The starting design is a nanobody directed at a bacterial winged helix DNA-binding domain-containing protein.

Target sequence: MEALSVADSDDIIHQPLRLKIMAALSAEKGQPLDFPRLKTITKATDGNLGSHLATLEKAGYVVIEKDFVGKRPRTQAKLTPQGRKAFRAHVDYLRSVVEAAEDEGG

Starting nanobody: QVQLVESGGGLVQAGGSLRLSCAASGSDSIFFLMGWYRQAPGKQREVVATSFSIGFTFYADSVKGRFTISRDNDKNTVDLQMNNLKPEDTADYYCRALEELSKGVFYGYWGQGTQVTVSS

Folding the sequences together gives this model.
């Protein structure tokens, strides 16, 4: 019986909520999503979503823009080019785990 | 000791449906990956569908739109709903579970398999 070993995990992205955020933003092909839309898609609380968005912004994966619609504040997020590359690379990592798991190691 | 037990296989006409179920015993941990792989006679084992503990799913192109994987972490089960079955889906279906021992290092378990036969 053998353990499987797969390199190149992205610790910033490999977190339940952060992966959901990155997946949601990637599906929009570079268009921003506002905070209420992200909260609905990810099923996060306000504080939790804000904290993880900040982590992604610090990593350079997301740009957070704050403006107003009328008098109401609006927060939007979108992927950076670096974030899109990092998300794609992490998906490729997960795919490689799937492929390595086809072997009879156990 | 971890054991994976599959159920739900059988003989079905083309166009029909089957639901496979897999239950894991011997571990309270949430597996990094649970999923389904299959092996047709004379062919290599291939992925069908997988569900990662963090909520990401993967489907082989040949089954997208027809098969749906679902996972229940409380019961430590993974199910595969197979719709619009084709003769090409005939294979032994195996449950797979991966336990993460450390970052990037996994220990894997296989079930004994359940036969699915799709007749034309």

Numbering is sequential along each chain and follows no antibody scheme. Every structure and binding outcome here is a computed prediction, not a measurement.

The nanobody's CDR2 lays F52, I54, F56 and F58 on a largely hydrophobic helical surface that includes target L19, V91, L94, V97 and V98, while F32 of CDR1 meets target H14. CDR3 hydrogen bonds to the backbone of the target's N-terminal stretch, and binder Y37, R45 and R96 hold its acidic C-terminal end. This is our first working design, against which mutants are compared until one replaces it.

Mutant F56I/L98Y/Y107L is predicted to bind more weakly. Binder residue 56 leaves target L19, V91 and L94 for A23 and F87. In CDR3, Y98 trades target A101 for V97, and L107 extends its contact from M1 to E2 and A3. Losing the ring at 56 may be the cost, but simultaneous replacements cannot be judged separately.

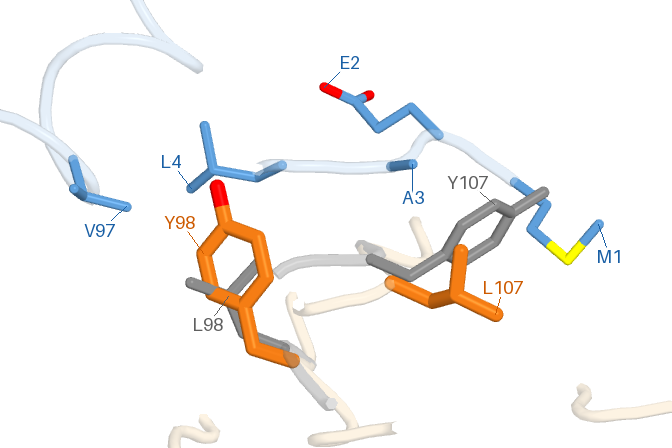
L98Y and Y107L near target M1, E2, A3, L4 and V97, with the old binder overlaid on the new pose; old side chains are gray, new ones orange and target residues blue. In every panel, a dashed line is a polar contact in that particular model; the description keeps to bonds found in a majority of the models.

K103R, in CDR3, is predicted to be neutral. Arginine keeps the salt bridge to target D11, though not lysine's packing against it, so either positive side chain seems to serve. The working design retains lysine.

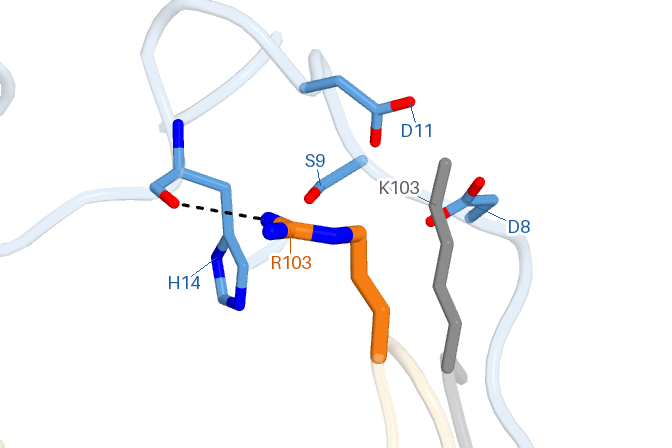
K103R with target D8, S9, D11 and H14.

R96Y/F106N/G108T comes out far behind in the prediction, with no reliable binding arrangement. It removes the arginine that hydrogen bonds to the backbone of target A101 and D103, and the phenylalanine resting on V6 and V97. Either loss could matter, as could stiffening CDR3 at G108, which has no steady contact itself.

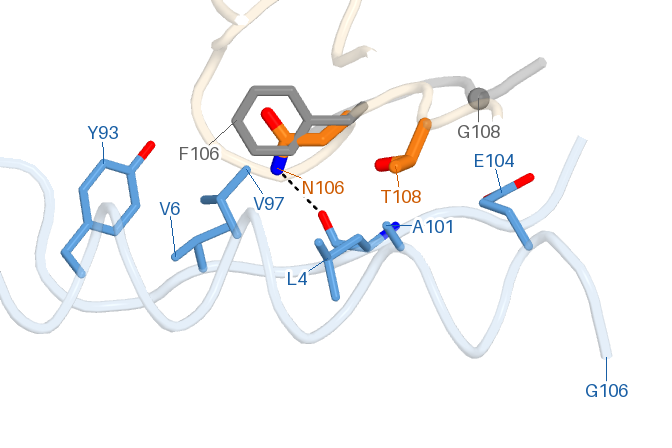
F106N and G108T with target L4, V6, Y93, V97 and A101.

F58P is computed to be unfavorable. The CDR2 phenylalanine lies against target R95 and V98, whereas proline makes no lasting contact. Binder R96 gains a salt bridge to target E104 but loses its hydrogen bond to A101. In this pose, the ring's packing appears worth having.

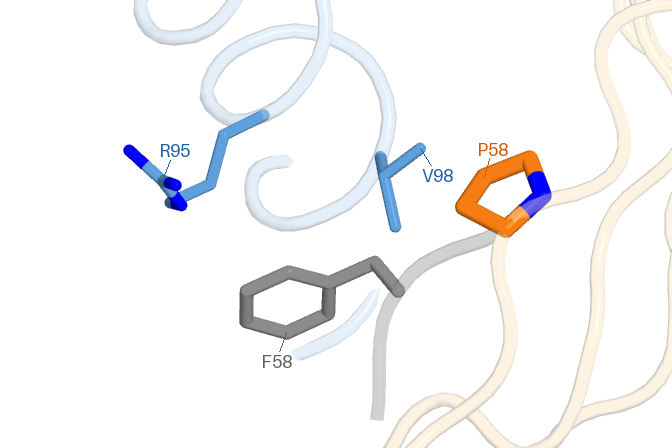
F58P with target R95 and V98.

F52Y/R96I/K103R is a better predicted binder and becomes the working design. The pose shifts: I96 packs on target V98 instead of bonding to the tail, Y52 keeps L94 but releases V97 and V98, and R103 moves from D11 to H14 and Q15, despite the like charge of nearby target R18. Binder F32 now reaches target L19 and L94, and binder Y37 hydrogen bonds to target E99. Since K103R alone was neutral, the other replacements probably contribute, perhaps by seating the nanobody better on the hydrophobic surface.

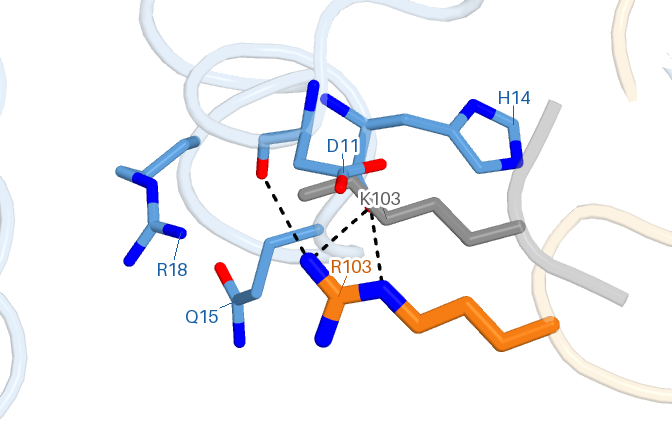
K103R with target D11, H14, Q15 and R18, the old binder overlaid on the new pose.

L33E is predicted to be strongly deleterious, and the complex has no dependable pose. The CDR1 leucine only grazes target V98, so lost packing explains little. A charge beside that hydrophobic residue may be poorly accommodated in this particular design.

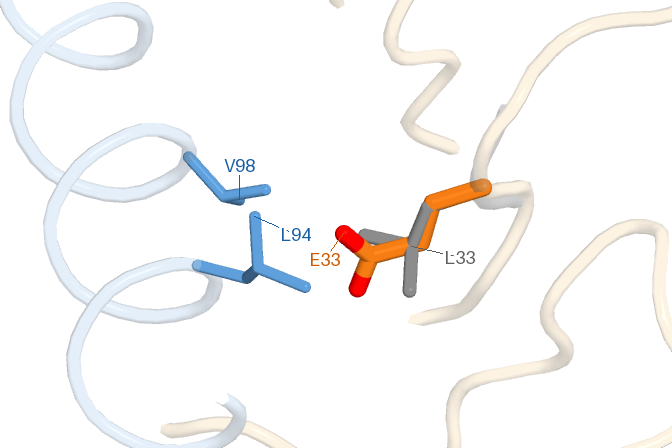
L33E with target L94 and V98.

Y52F/I96R/Y107R is a poorer predicted binder. With two original residues restored, the pose moves again. F52 regains target V98, R96 forms salt bridges with E2 and E104, and residue 107 moves from A3 to M1. Meanwhile binder F32 loses target L19 and L94, and Y37 loses its bond to target E99. New salt bridges apparently do not make up for this, though R107 may share responsibility.

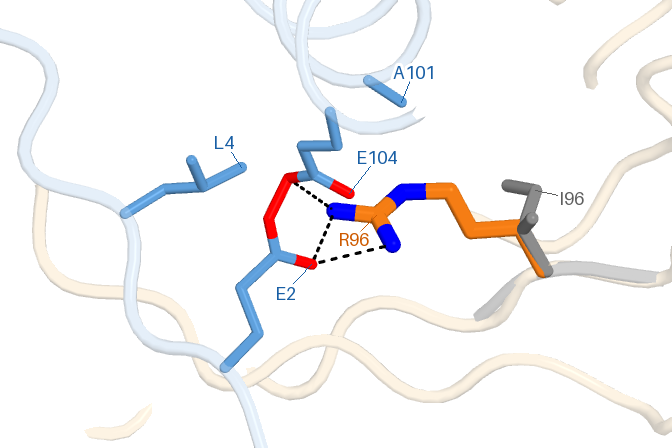
I96R with target E2, L4, A101 and E104, the old binder overlaid on the new pose.

F32S/F56Y/E100R is computed to be highly unfavorable. Serine gives up all of F32's packing on target H14, L19 and L94, and R100 loses the CDR3 glutamate's hydrogen bond to H14. Y56 stays on target F87 and exchanges A23 for V91. Binder F106 also leaves H14, so the loss of support around that histidine is a plausible cause.

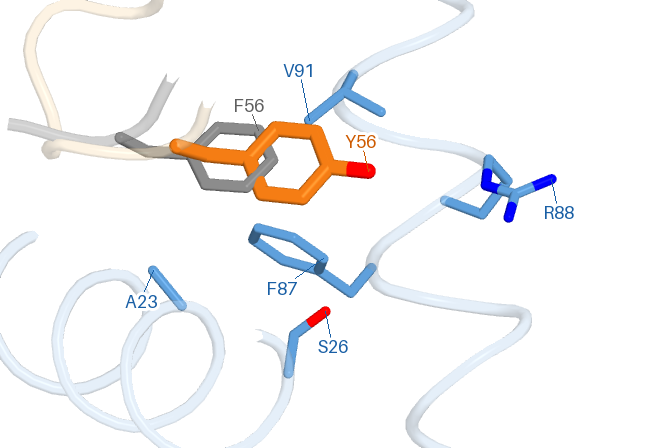
F56Y with target A23, S26, F87, R88 and V91.

F56R/L98F/G104I is predicted to bind much more weakly and finds no convincing pose. It puts a charge where a ring packed on target A23 and F87, enlarges the leucine fitted against V97 and V98, and adds bulk at a glycine skimming S5 and H14. Any of these could disturb the fit.

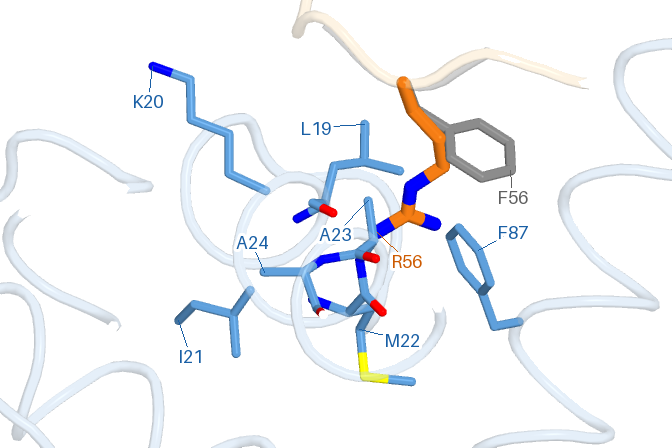
F56R with target L19, K20, A23 and F87, the mutant overlaid on the earlier pose.

E100D comes out behind in the prediction. Both acids hydrogen bond to target H14, so the contacts do not explain the result. Aspartate is one methylene shorter and may make the bond with less comfortable geometry.

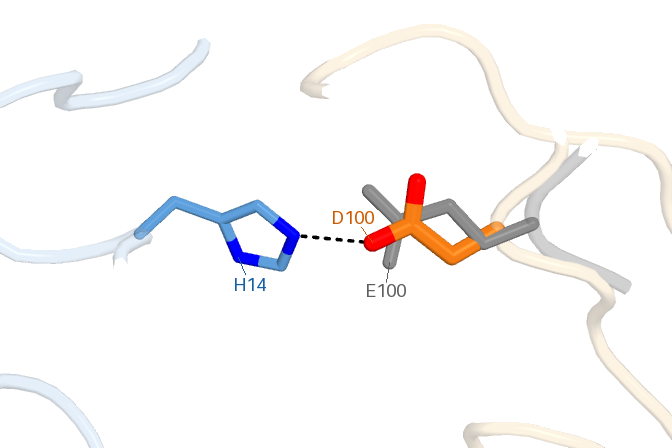
E100D with target H14.

F58N/I96M/V105L is a far poorer predicted binder, with no trustworthy pose. Binder F58 had packed on target R95 and I96 on V98, while V105 only brushed A3 and S5. A flexible methionine may fit V98 less well than branched isoleucine, but the cause remains unresolved.

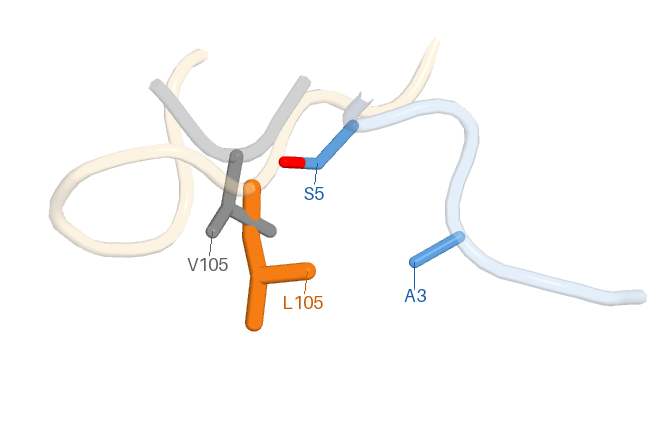
V105L with target A3 and S5, the mutant overlaid on the earlier pose.

I54F is predicted to be beneficial and is carried forward. The larger CDR2 side chain keeps target L19 and K20 and also reaches A23 and F87. Binder F56 gives up A23, and both it and Y52 gain target V91. This single replacement earns the credit, probably because its ring fills the hydrophobic space between the helices more completely.

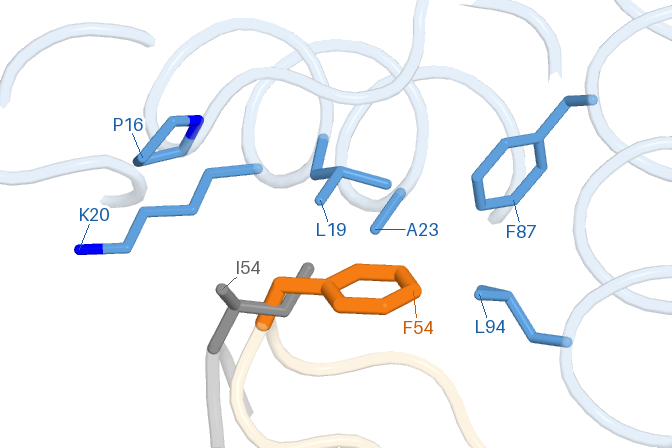
I54F with target P16, L19, K20, A23, F87 and L94.

For F32M/F54L/F56R, predicted binding is much weaker, and no pose is well supported. The rings that covered target H14, L19, A23, F87, V91 and L94 disappear together. Methionine and leucine are still hydrophobic but differently shaped, and arginine again brings charge to a nonpolar patch.

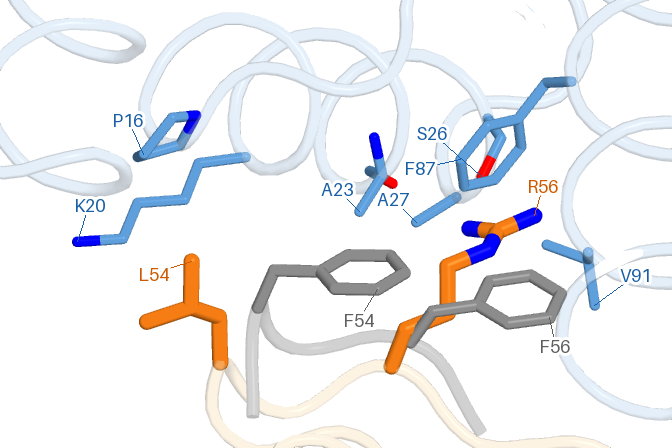
F56R and F54L with target K20, A23, F87 and V91, the mutant overlaid on the earlier pose.

F58P/E99D/Y107H comes out ahead in the prediction and is the new working design. P58 loses the packing on target R95, binder residue 99 has no steady contact before or after, and H107 just grazes target E104. Binder F56 regains target A23 as Y52 loses V91. These small shifts do not account for the gain. F58P alone was unfavorable in the starting design, so its effect may depend on the pose or on its companions.

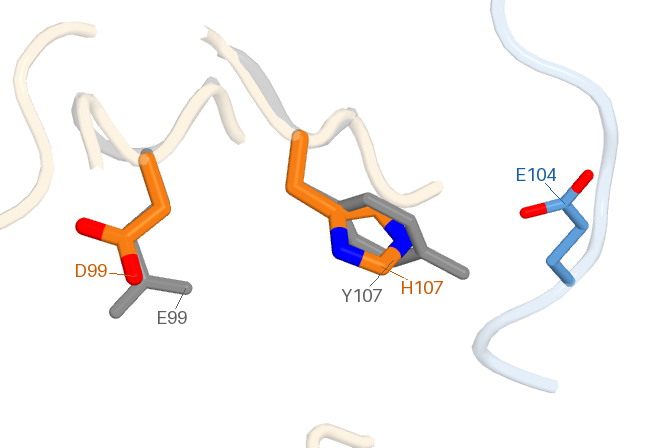
Y107H and E99D with target E104.

F54V/I96Q/Y109F is predicted to be severely deleterious. The nanobody shifts, with V54 leaving target L19 and F87 to lie on K20, A23, A24 and I41. Q96 trades packing on target V98 for a hydrogen bond to R95, and F109 makes only glancing contact with V98. Binder F32 loses target H14 and L94. A smaller residue at 54 and a polar one at 96 plausibly loosen both ends of the hydrophobic interface.

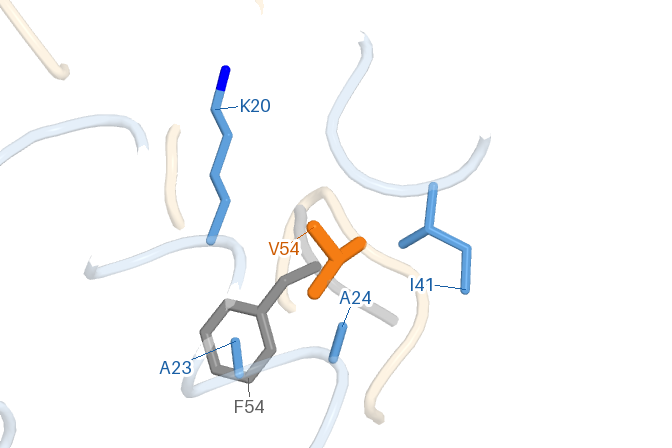
F54V with target K20, A23, A24 and I41, the old binder overlaid on the new pose.

L33E, tried on the present working design, leaves predicted binding about the same and is not kept. Leucine's faint contact with target V98 disappears, and glutamate makes no steady one. Its earlier large penalty therefore seems specific to that background, for reasons the contacts do not reveal.

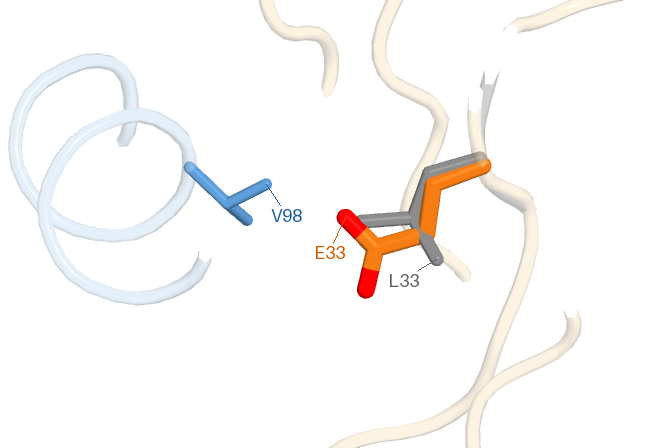
L33E with target V98.

F54L/P58G/Y109I is computed to be very unfavorable and yields no reliable pose. Neither P58 nor Y109 has a steady target contact, so suspicion falls on losing the ring against target L19, A23 and F87. The other replacements could still act through the nanobody's own conformation.

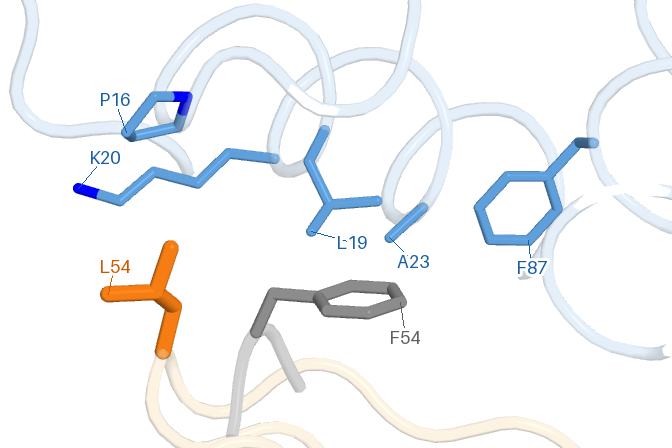
F54L with target P16, L19, K20, A23 and F87.

The best design overall carries F52Y/I54F/F58P/R96I/E99D/K103R/Y107H. It is a far better predicted binder than the start, with a confidently modelled interface.

Final nanobody: QVQLVESGGGLVQAGGSLRLSCAASGSDSIFFLMGWYRQAPGKQREVVATSYSFGFTPYADSVKGRFTISRDNDKNTVDLQMNNLKPEDTADYYCIALDELSRGVFHGYWGQGTQVTVSS

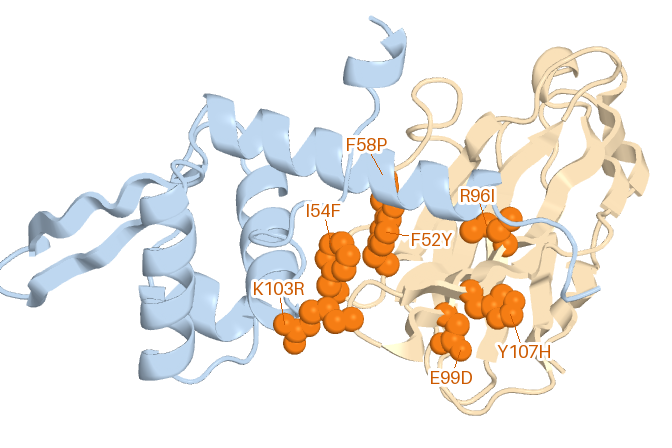
The whole final complex, with the target pale blue, the binder pale orange and side chains that differ from the start as orange spheres.

The predictions favor broad hydrophobic coverage of target L19, A23, F87, V91, L94, V97 and V98. On the binder, that means aromatic rings at 32, 52, 54, 56 and 106, with aliphatic I96 and L98 against target V98. The evidence is cleanest for F54, since the others changed only in combinations. At the edges, the predictions prefer glutamate to aspartate at binder 100 for bonding to target H14, and the final pose has binder Y37 hydrogen bonding to target E99 and W110 to the backbone of V98.

They disfavor mutants that shrink the rings at 32 or 54, put charge at 56, or trade hydrophobic packing for salt bridges to the target's ends. Binder positions 33 and 58 appear to depend on their surroundings, so a replacement there needs to be predicted afresh in each new design.